Designing a minibinder against an Rha family transcriptional regulator

The target is an Rha family transcriptional regulator from Enterobacterales: MNRNQLVKLIHVAKRDRKLDDDTYRQFLINYAGVNSTKDMTDQQLQQVLDAMKQLGFKVKSAKPHKITATDAQSKKIRALWLEMADEGYIRDSSERAINAYAHRITGVGRLDWLSTDQASRVIESLKKWQARERKAQSVE

The starting binder has 88 residues: SLEAERRARNYVRQIAKLRSKAERAFEKGDLESVLNYYKVAVMWFNPMVEKEKSKVDPETFREIAREAKRTIREAERLAFELEERLRQ

In silico complex, binder last:
């Protein structure tokens, strides 16, 4: 992706995420150390765009009616949680417990509020936990 | 250092400003904006820890981090409350 495309996407993300100018400029400072995309390297521009994606910005898809990756990931997280509860590794199968786990991994308190990247991190964490428990159970 | 402590406290002020913006969005019933401000606040905690923790007295940094976490939780509560209201 070239520089002009990165700058354009960052400006689109600002509008999509409804960031007021003050919040947007601070976002740029916190992730790139400068308050304008004009002063950024291509690497800094990519870092800001990645941060916008963590905030929930989705680069336009050619398939606008497809179920979002976040919806599918939320279903996967719930399925893994319930499977581990049935296997005896998790005592509390409630939605509240799932949300508390996601909060520990990502800092975000609701499963439905996770970005695609955050949900991926939770899925991988659960898969590793399940694998560890299955291995430990087989040793006995 | 005093400079690192000032920078860490500036992150907390930024998080508090985001909580205030979330409060105003909450009063307007704008859940999307409440969630966006909350998520930005959550995202700013990591740079604060990564960049400043090692440069600040540990006890002082724990106090600063505790205040940041409390403020983020306040914004989270607004999001929970508004989502619940709108579900009704």
């Amino acid at each position: 992706m070239n520089r002009n495309q990165l700058v354009k996407l960052i400006h689109v993300a600002k509008r999509d995420r409804k960031l007021d100018d003050d919040t947007y400029r601070q976002f740029l400072i916190n992730y790139a150390g400068v308050n304008s995309t004009k002063d950024m390297t291509d690497q800094q521009l990519q870092q800001v765009l990645d941060a916008m994606k963590q905030l929930g910005f989705k680069v336009k898809s050619a398939k606008p009616h497809k179920i979002t990756a976040t919806d599918a990931q939320s279903k996967k997280i719930r399925a893994l949680w319930l499977e581990m509860a049935d296997e005896g590794y998790i005592r509390d199968s409630s939605e509240r417990a799932i949300n508390a786990y996601a909060h520990r991994i990502t800092g975000v308190g609701r499963l439905d509020w996770l970005s695609t990247d955050q949900a991926s991190r939770v899925i991988e964490s659960l898969k590793k936990w399940q694998a560890r428990e299955r291995k430990a159970q087989s040793v006995e | 250092s005093l400079e690192a402590e000032r920078r860490a406290r500036n992150y907390v002020r930024q998080i508090a400003k985001l909580r205030s913006k979330a409060e105003r969005a909450f009063e307007k019933g704008d859940l999307e904006s409440v969630l966006n401000y909350y998520k930005v606040a959550v995202m700013w905690f990591n740079p604060m820890v990564e960049k400043e923790k090692s440069k600040v007295d540990p006890e002082t940094f724990r106090e600063i981090a505790r205040e940041a976490k409390r403020t983020i939780r306040e914004a989270e509560r607004l999001a929970f409350e508004l989502e619940e209201r709108l579900r009704q």

The site has two parts. In one, the target's Phe27, Tyr31, Ala51 and Leu55 form a hydrophobic patch, bordered by charged and polar residues such as Arg17, Asp20 and Asn30. The other includes its Trp113 and the loop from Gly107 to Arg110. The binder's second helix spans both, flanked by its first and third helices.

All structures and binding outcomes here are computed predictions, not measurements. Each variant alters the working design, meaning the best binder so far, and is compared with it.

Does predicted binding survive intact with arginine in place of Gln14 and isoleucine in place of Leu18? Yes, it is about the same. On the first helix, Arg14 trades a hydrogen bond to the target's Asn30 for one to its Gln26, while Ile18 and the binder's Trp44 settle against target Thr23. The extra packing brings no clear benefit, so the starting design stays.

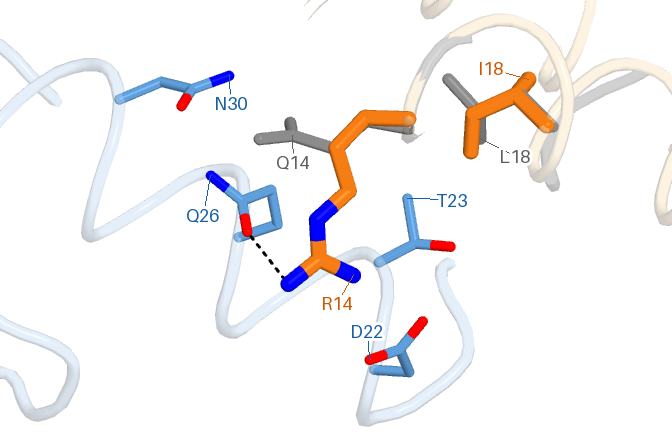
Arginine in place of Gln14 and isoleucine in place of Leu18, with old side chains gray, new ones orange, and target Asp22, Thr23, Gln26 and Asn30 blue. Throughout, dashed lines are the polar contacts of just the one model drawn; only those that persist from model to model count as bonds in the text.

Is a variant with threonine in place of Asn36 and asparagine in place of Phe80 predicted to bind less well? No, it is predicted to bind better. On the second helix, position 36 gives up hydrogen bonding to target Arg17, and on the third, position 80 stops packing against target Arg110 and Trp113. These losses do not explain the gain, and neither change can be credited alone. Both enter the working design.

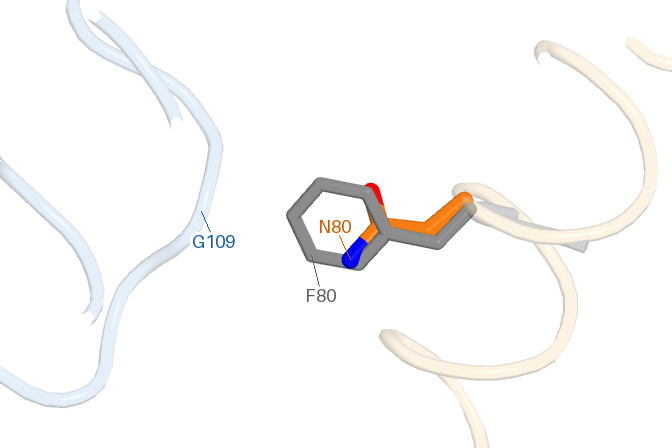
Asparagine in place of Phe80, with target Gly109 and the old binder laid onto the new pose.

If the binder had glutamate in place of Lys39 and lysine in place of Glu84, would it be expected to hold on more firmly? No, less firmly. Lys39, on the second helix, lies against target Leu55 and Trp113, linking both parts of the site. The shorter glutamate only grazes Leu55, and the binder shifts, losing its salt bridge to target Arg110. Position 84 has little contact either way, so suspicion falls on position 39.

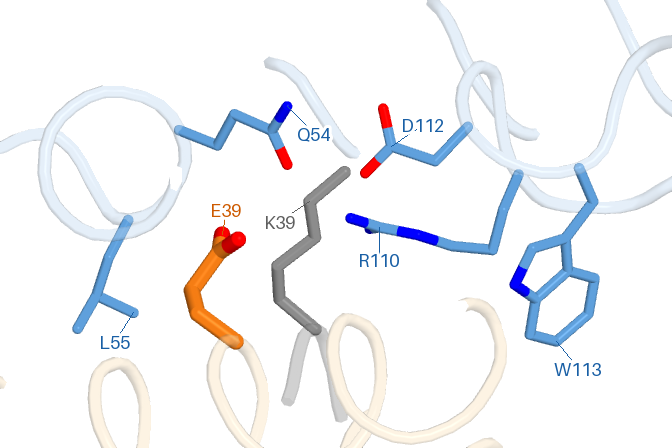
Glutamate in place of Lys39, with target Leu55, Arg110, Asp112 and Trp113.

Does a variant with only leucine in place of Lys39 hold the target more tightly? Seemingly not; its predicted grip loosens. Leucine meets target Val108 instead of Leu55 and Trp113, and the pose moves. A hydrophobic side chain is apparently not enough here, and lysine's reach or charge may matter.

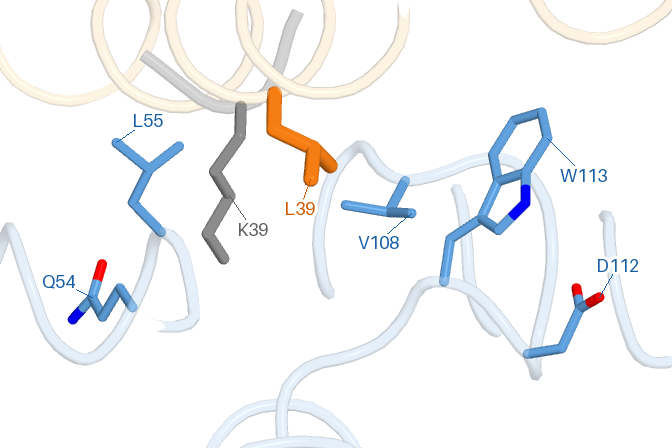
Leucine in place of Lys39, with target Leu55, Val108 and Trp113.

Is it true that asparagine in place of Tyr37 would impair recognition of the target? It is; predicted recognition suffers. This second-helix tyrosine hydrogen bonds to target Asp20, whereas asparagine, probably too short to reach, finds no lasting partner. The binder shifts, and its Lys39 leaves target Trp113.

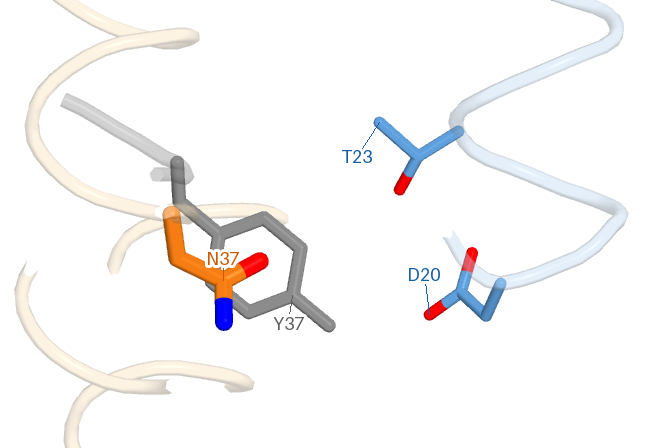
Asparagine in place of Tyr37, with target Asp20 and Thr23.

Does binding come through intact with glutamate in place of Lys39 and arginine in place of Glu83? No, it is predicted to weaken. Glutamate again forfeits the packing against target Leu55 and Trp113. On the third helix, Glu83 forms a salt bridge with target Arg110, which another arginine cannot do. Either loss could contribute.

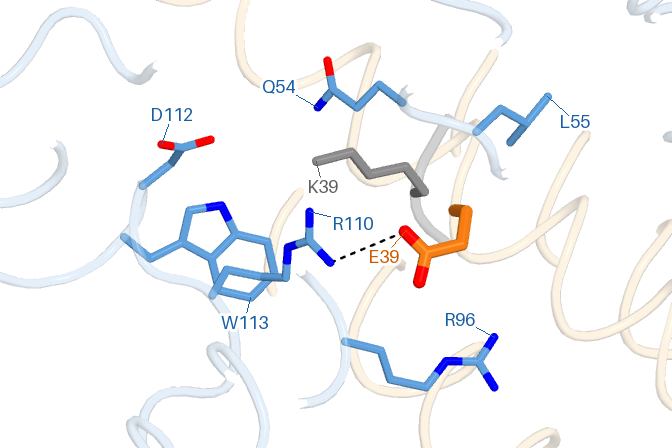
Glutamate in place of Lys39, with target Leu55, Arg96, Arg110 and Trp113.

Does the variant with histidine in place of Asn80 bind less well? No, it is modelled to bind about as well. Asn80 merely brushes target Arg96, and histidine makes no consistent contact, suggesting that neither contributes much directly. The binder's Tyr38 comes off target Trp113 without evident cost. Asparagine stays.

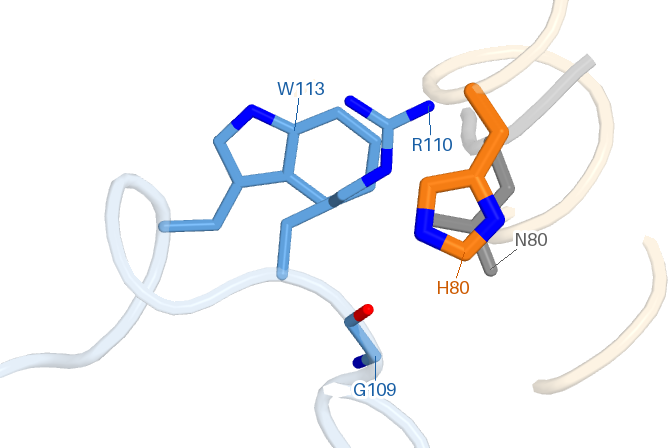
Histidine in place of Asn80, with target Gly109, Arg110 and Trp113.

Would glutamate in place of Val40 and glutamine in place of Lys51 give a firmer hold? No, the predicted hold is far weaker. On the second helix, Val40 rests against target Leu55, and Lys51 hydrogen bonds to the backbone of target Asn30. The variant cannot be placed reliably, so its contacts are unknown. Pushing a charge into the hydrophobic patch is a plausible cause, though the two changes are not separated.

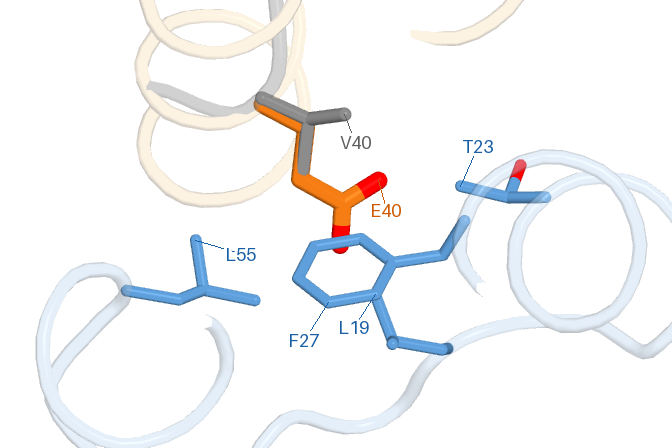
Glutamate in place of Val40, laid onto the earlier design's pose, with target Leu19, Thr23, Phe27 and Leu55.

Does asparagine in place of Lys39 tighten the binder's grip? Seemingly not; the computed grip loosens greatly. Where lysine packs against target Leu55 and Trp113, this variant yields no trustworthy arrangement to inspect. Asparagine, leucine and glutamate all lack both lysine's length and its positive charge, so either property could be what this position needs.

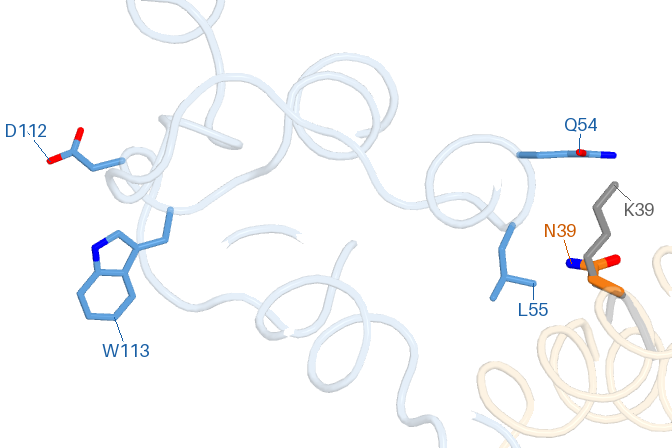
Asparagine in place of Lys39, with target Gln54, Leu55, Asp112 and Trp113.

Serine in place of Trp44 would impair recognition: true or false? False; predicted recognition stays steady. The large ring on the second helix covers target Gln26, Phe27 and Asn30, while serine hydrogen bonds to Asn30. The binder's Gln14 gains a hydrogen bond to target Gln26, and its Val40 meets target Thr23, which may compensate. With no net gain, tryptophan remains.

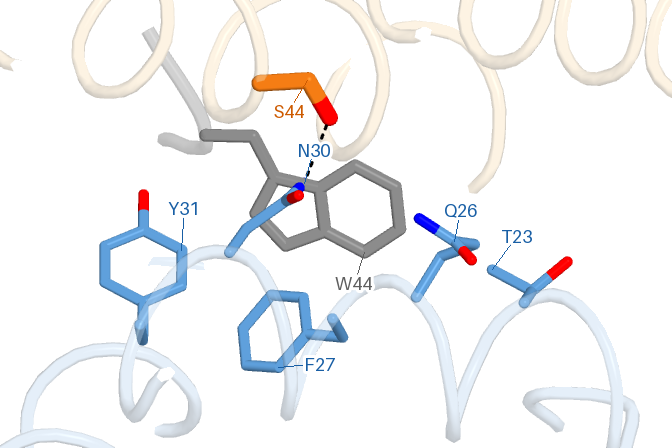
Serine in place of Trp44, with target Gln26, Phe27 and Asn30.

Does binding survive intact with serine in place of Leu18 and tryptophan in place of Met43? No, predicted binding weakens. Met43, on the second helix, nestles among target Phe27, Tyr31, Ala51, Gln54 and Leu55. Tryptophan keeps much of this and hydrogen bonds to Gln54, but misses Leu55, and the binder's Lys39 loses target Trp113. Position 18 loses only a faint contact, so the bulky, rigid ring is the likelier cause.

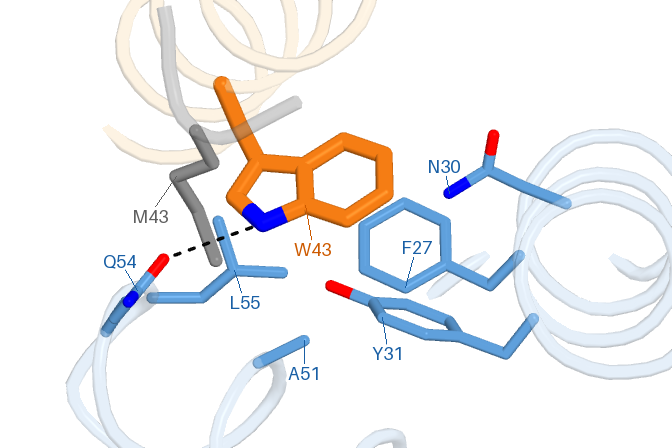
Tryptophan in place of Met43, with target Phe27, Tyr31, Gln54 and Leu55.

Does a variant with methionine in place of Val40 and glutamine in place of Glu76 bind less well? No, it is predicted to bind better. Valine packs only against target Leu55, whereas the longer, flexible methionine also reaches Leu19, Thr23 and Phe27. On the third helix, position 76 loses a hydrogen bond to the backbone of target Gly109, and elsewhere the binder's Asp30 gains a salt bridge to target Lys18. Fuller hydrophobic packing may explain the gain, but methionine is not tested alone. Both changes join the working design.

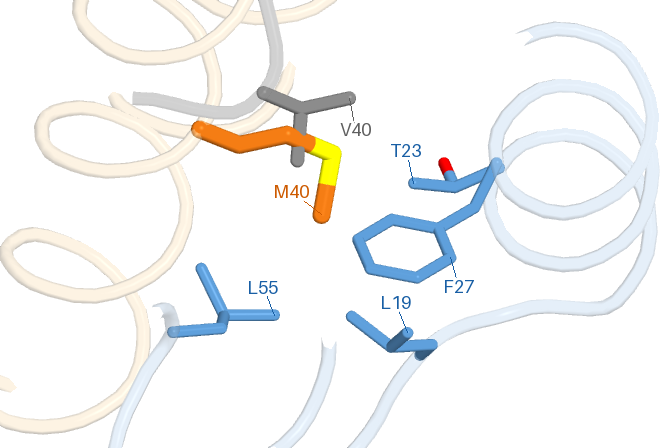
Methionine in place of Val40, with target Leu19, Thr23, Phe27 and Leu55.

If the binder carried tyrosine in place of Asn46 and serine in place of Ile72, would its hold be firmer? No, it is expected to be far less firm. Position 46, on the second helix, only skims the target in either form. Ile72, on the third, leans on target His103, a contact that small, polar serine loses. The binder moves, and its Lys21 parts from target Asp20. Lost packing, added bulk or both may unseat it.

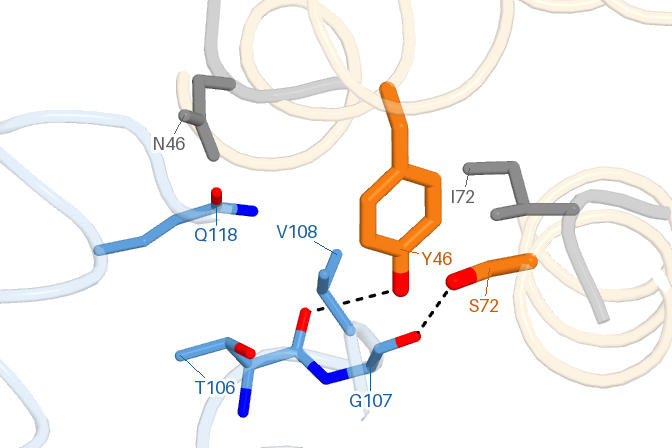
Tyrosine in place of Asn46 and serine in place of Ile72, with target Thr106, Gly107, Val108 and Gln118 and the old binder laid onto the new pose.

Does the variant with aspartate in place of Ala79 hold on more tightly? Seemingly not; its modelled grip slackens. This third-helix alanine lightly touches target Arg110, yet aspartate forms no salt bridge there. Instead the pose shifts, and the binder's Tyr38 and Lys39 both leave target Trp113. This spot may suit a small, uncharged side chain better.

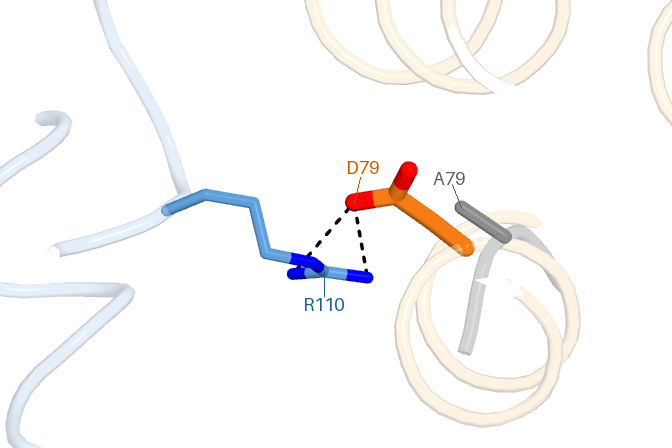
Aspartate in place of Ala79, with target Arg110.

Is it true that leucine in place of Pro47 would impair recognition? Not true; predicted recognition improves greatly. Proline has no lasting contact with the target, while leucine packs against its Asn30 and Tyr31, extending the binder's cover of the hydrophobic patch. Leucine may also steady the second helix, since proline lacks the backbone amide hydrogen used in helical hydrogen bonding. The change enters the working design.

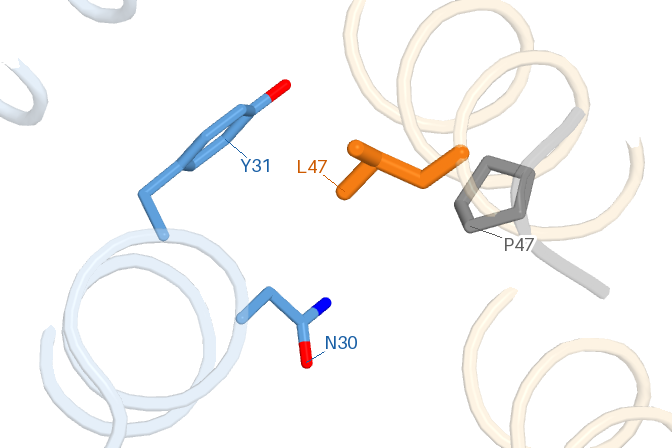
Leucine in place of Pro47, with target Asn30 and Tyr31.

Does binding stay intact with serine in place of Tyr11 and leucine in place of Met43? No, it is computed to weaken. Leucine keeps target Gln54 and Leu55 but loses Phe27, Tyr31 and Ala51, while serine gives up only a glancing contact with target Asn30. Together with the tryptophan variant, this suggests that methionine's slender reach suits position 43, although both variants carry a second change.

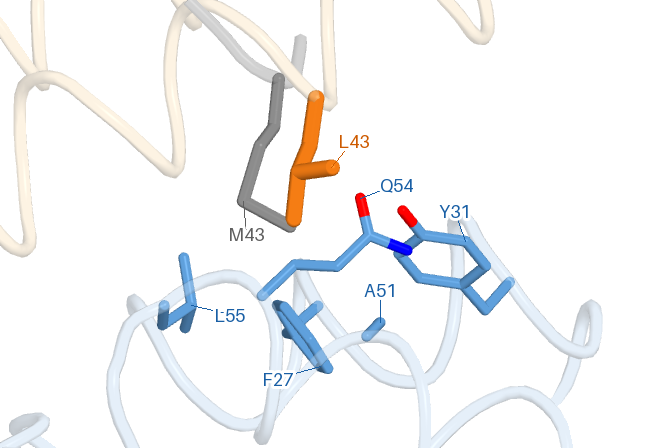
Leucine in place of Met43, with target Phe27, Tyr31, Ala51, Gln54 and Leu55.

Does a variant with methionine in place of Leu47 and tyrosine in place of Gln76 bind less well? No, predicted binding is about equal. Methionine meets target Asn30 and Tyr31 as leucine does, so either hydrophobic side chain seems to serve. Tyrosine drops the contact that Gln76 now makes with target His103, at no apparent cost. Neither change is kept.

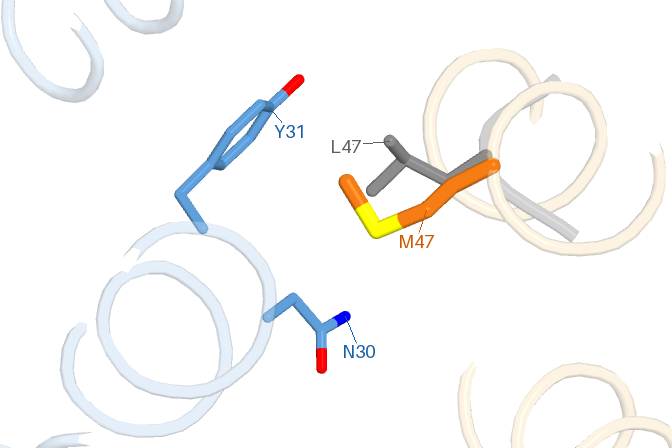
Methionine in place of Leu47, with target Asn30 and Tyr31.

Would arginine in place of Lys51 and glutamate in place of Lys69 make the binder hold on more firmly? No, about as firmly as before, by prediction. Both lysines scarcely reach the target. Arg51 hydrogen bonds to the backbone of target Asn30, and Glu69, on the third helix, meets target Trp113. However, the binder's Tyr38 and Lys39 lose that same tryptophan, so gains and losses may cancel. The working design stands.

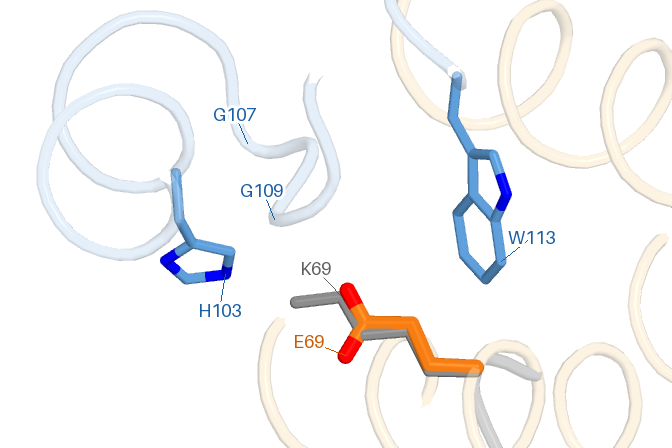
Glutamate in place of Lys69, with target His103, Gly107, Gly109 and Trp113 and the old binder laid onto the new pose.

The best design overall is predicted to bind far better than the start, with a confidently modelled interface. It carries threonine in place of Asn36, methionine in place of Val40, leucine in place of Pro47, glutamine in place of Glu76 and asparagine in place of Phe80.

Its sequence is: SLEAERRARNYVRQIAKLRSKAERAFEKGDLESVLTYYKMAVMWFNLMVEKEKSKVDPETFREIAREAKRTIREAQRLANELEERLRQ

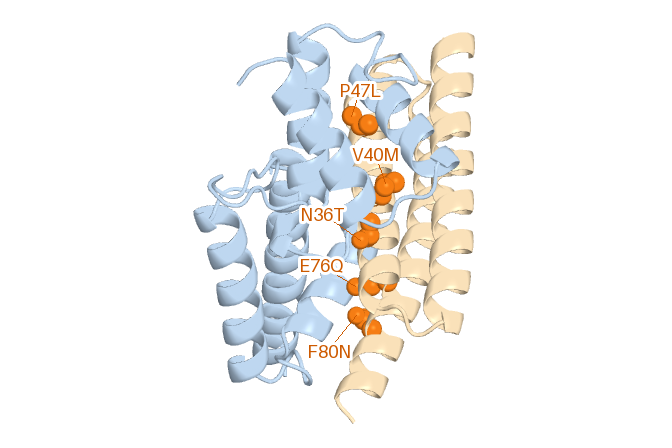
The whole final complex, with the target pale blue, the binder pale orange and side chains that differ from the start as orange spheres.

What, then, does this target want from a binder? The predictions favor a second helix that lays flexible hydrophobic side chains across the target's Phe27, Tyr31 and Leu55: methionine at positions 40 and 43, and leucine or methionine at 47. They also favor lysine at 39, reaching between target Leu55 and Trp113. Around this core, the best design keeps Tyr37 and pairs opposite charges, with its Lys21 facing target Asp20 and Asp22 and its Glu83 facing target Arg110. Binder positions 44 and 80 appear more forgiving.

The predictions argue against proline at 47, asparagine at 37, aspartate at 79 and shorter substitutes for lysine at 39. Less certainly, because the evidence comes from paired changes, they discourage a negative charge at 40, tryptophan or leucine at 43, and a bulky residue at 46 together with a small polar one at 72.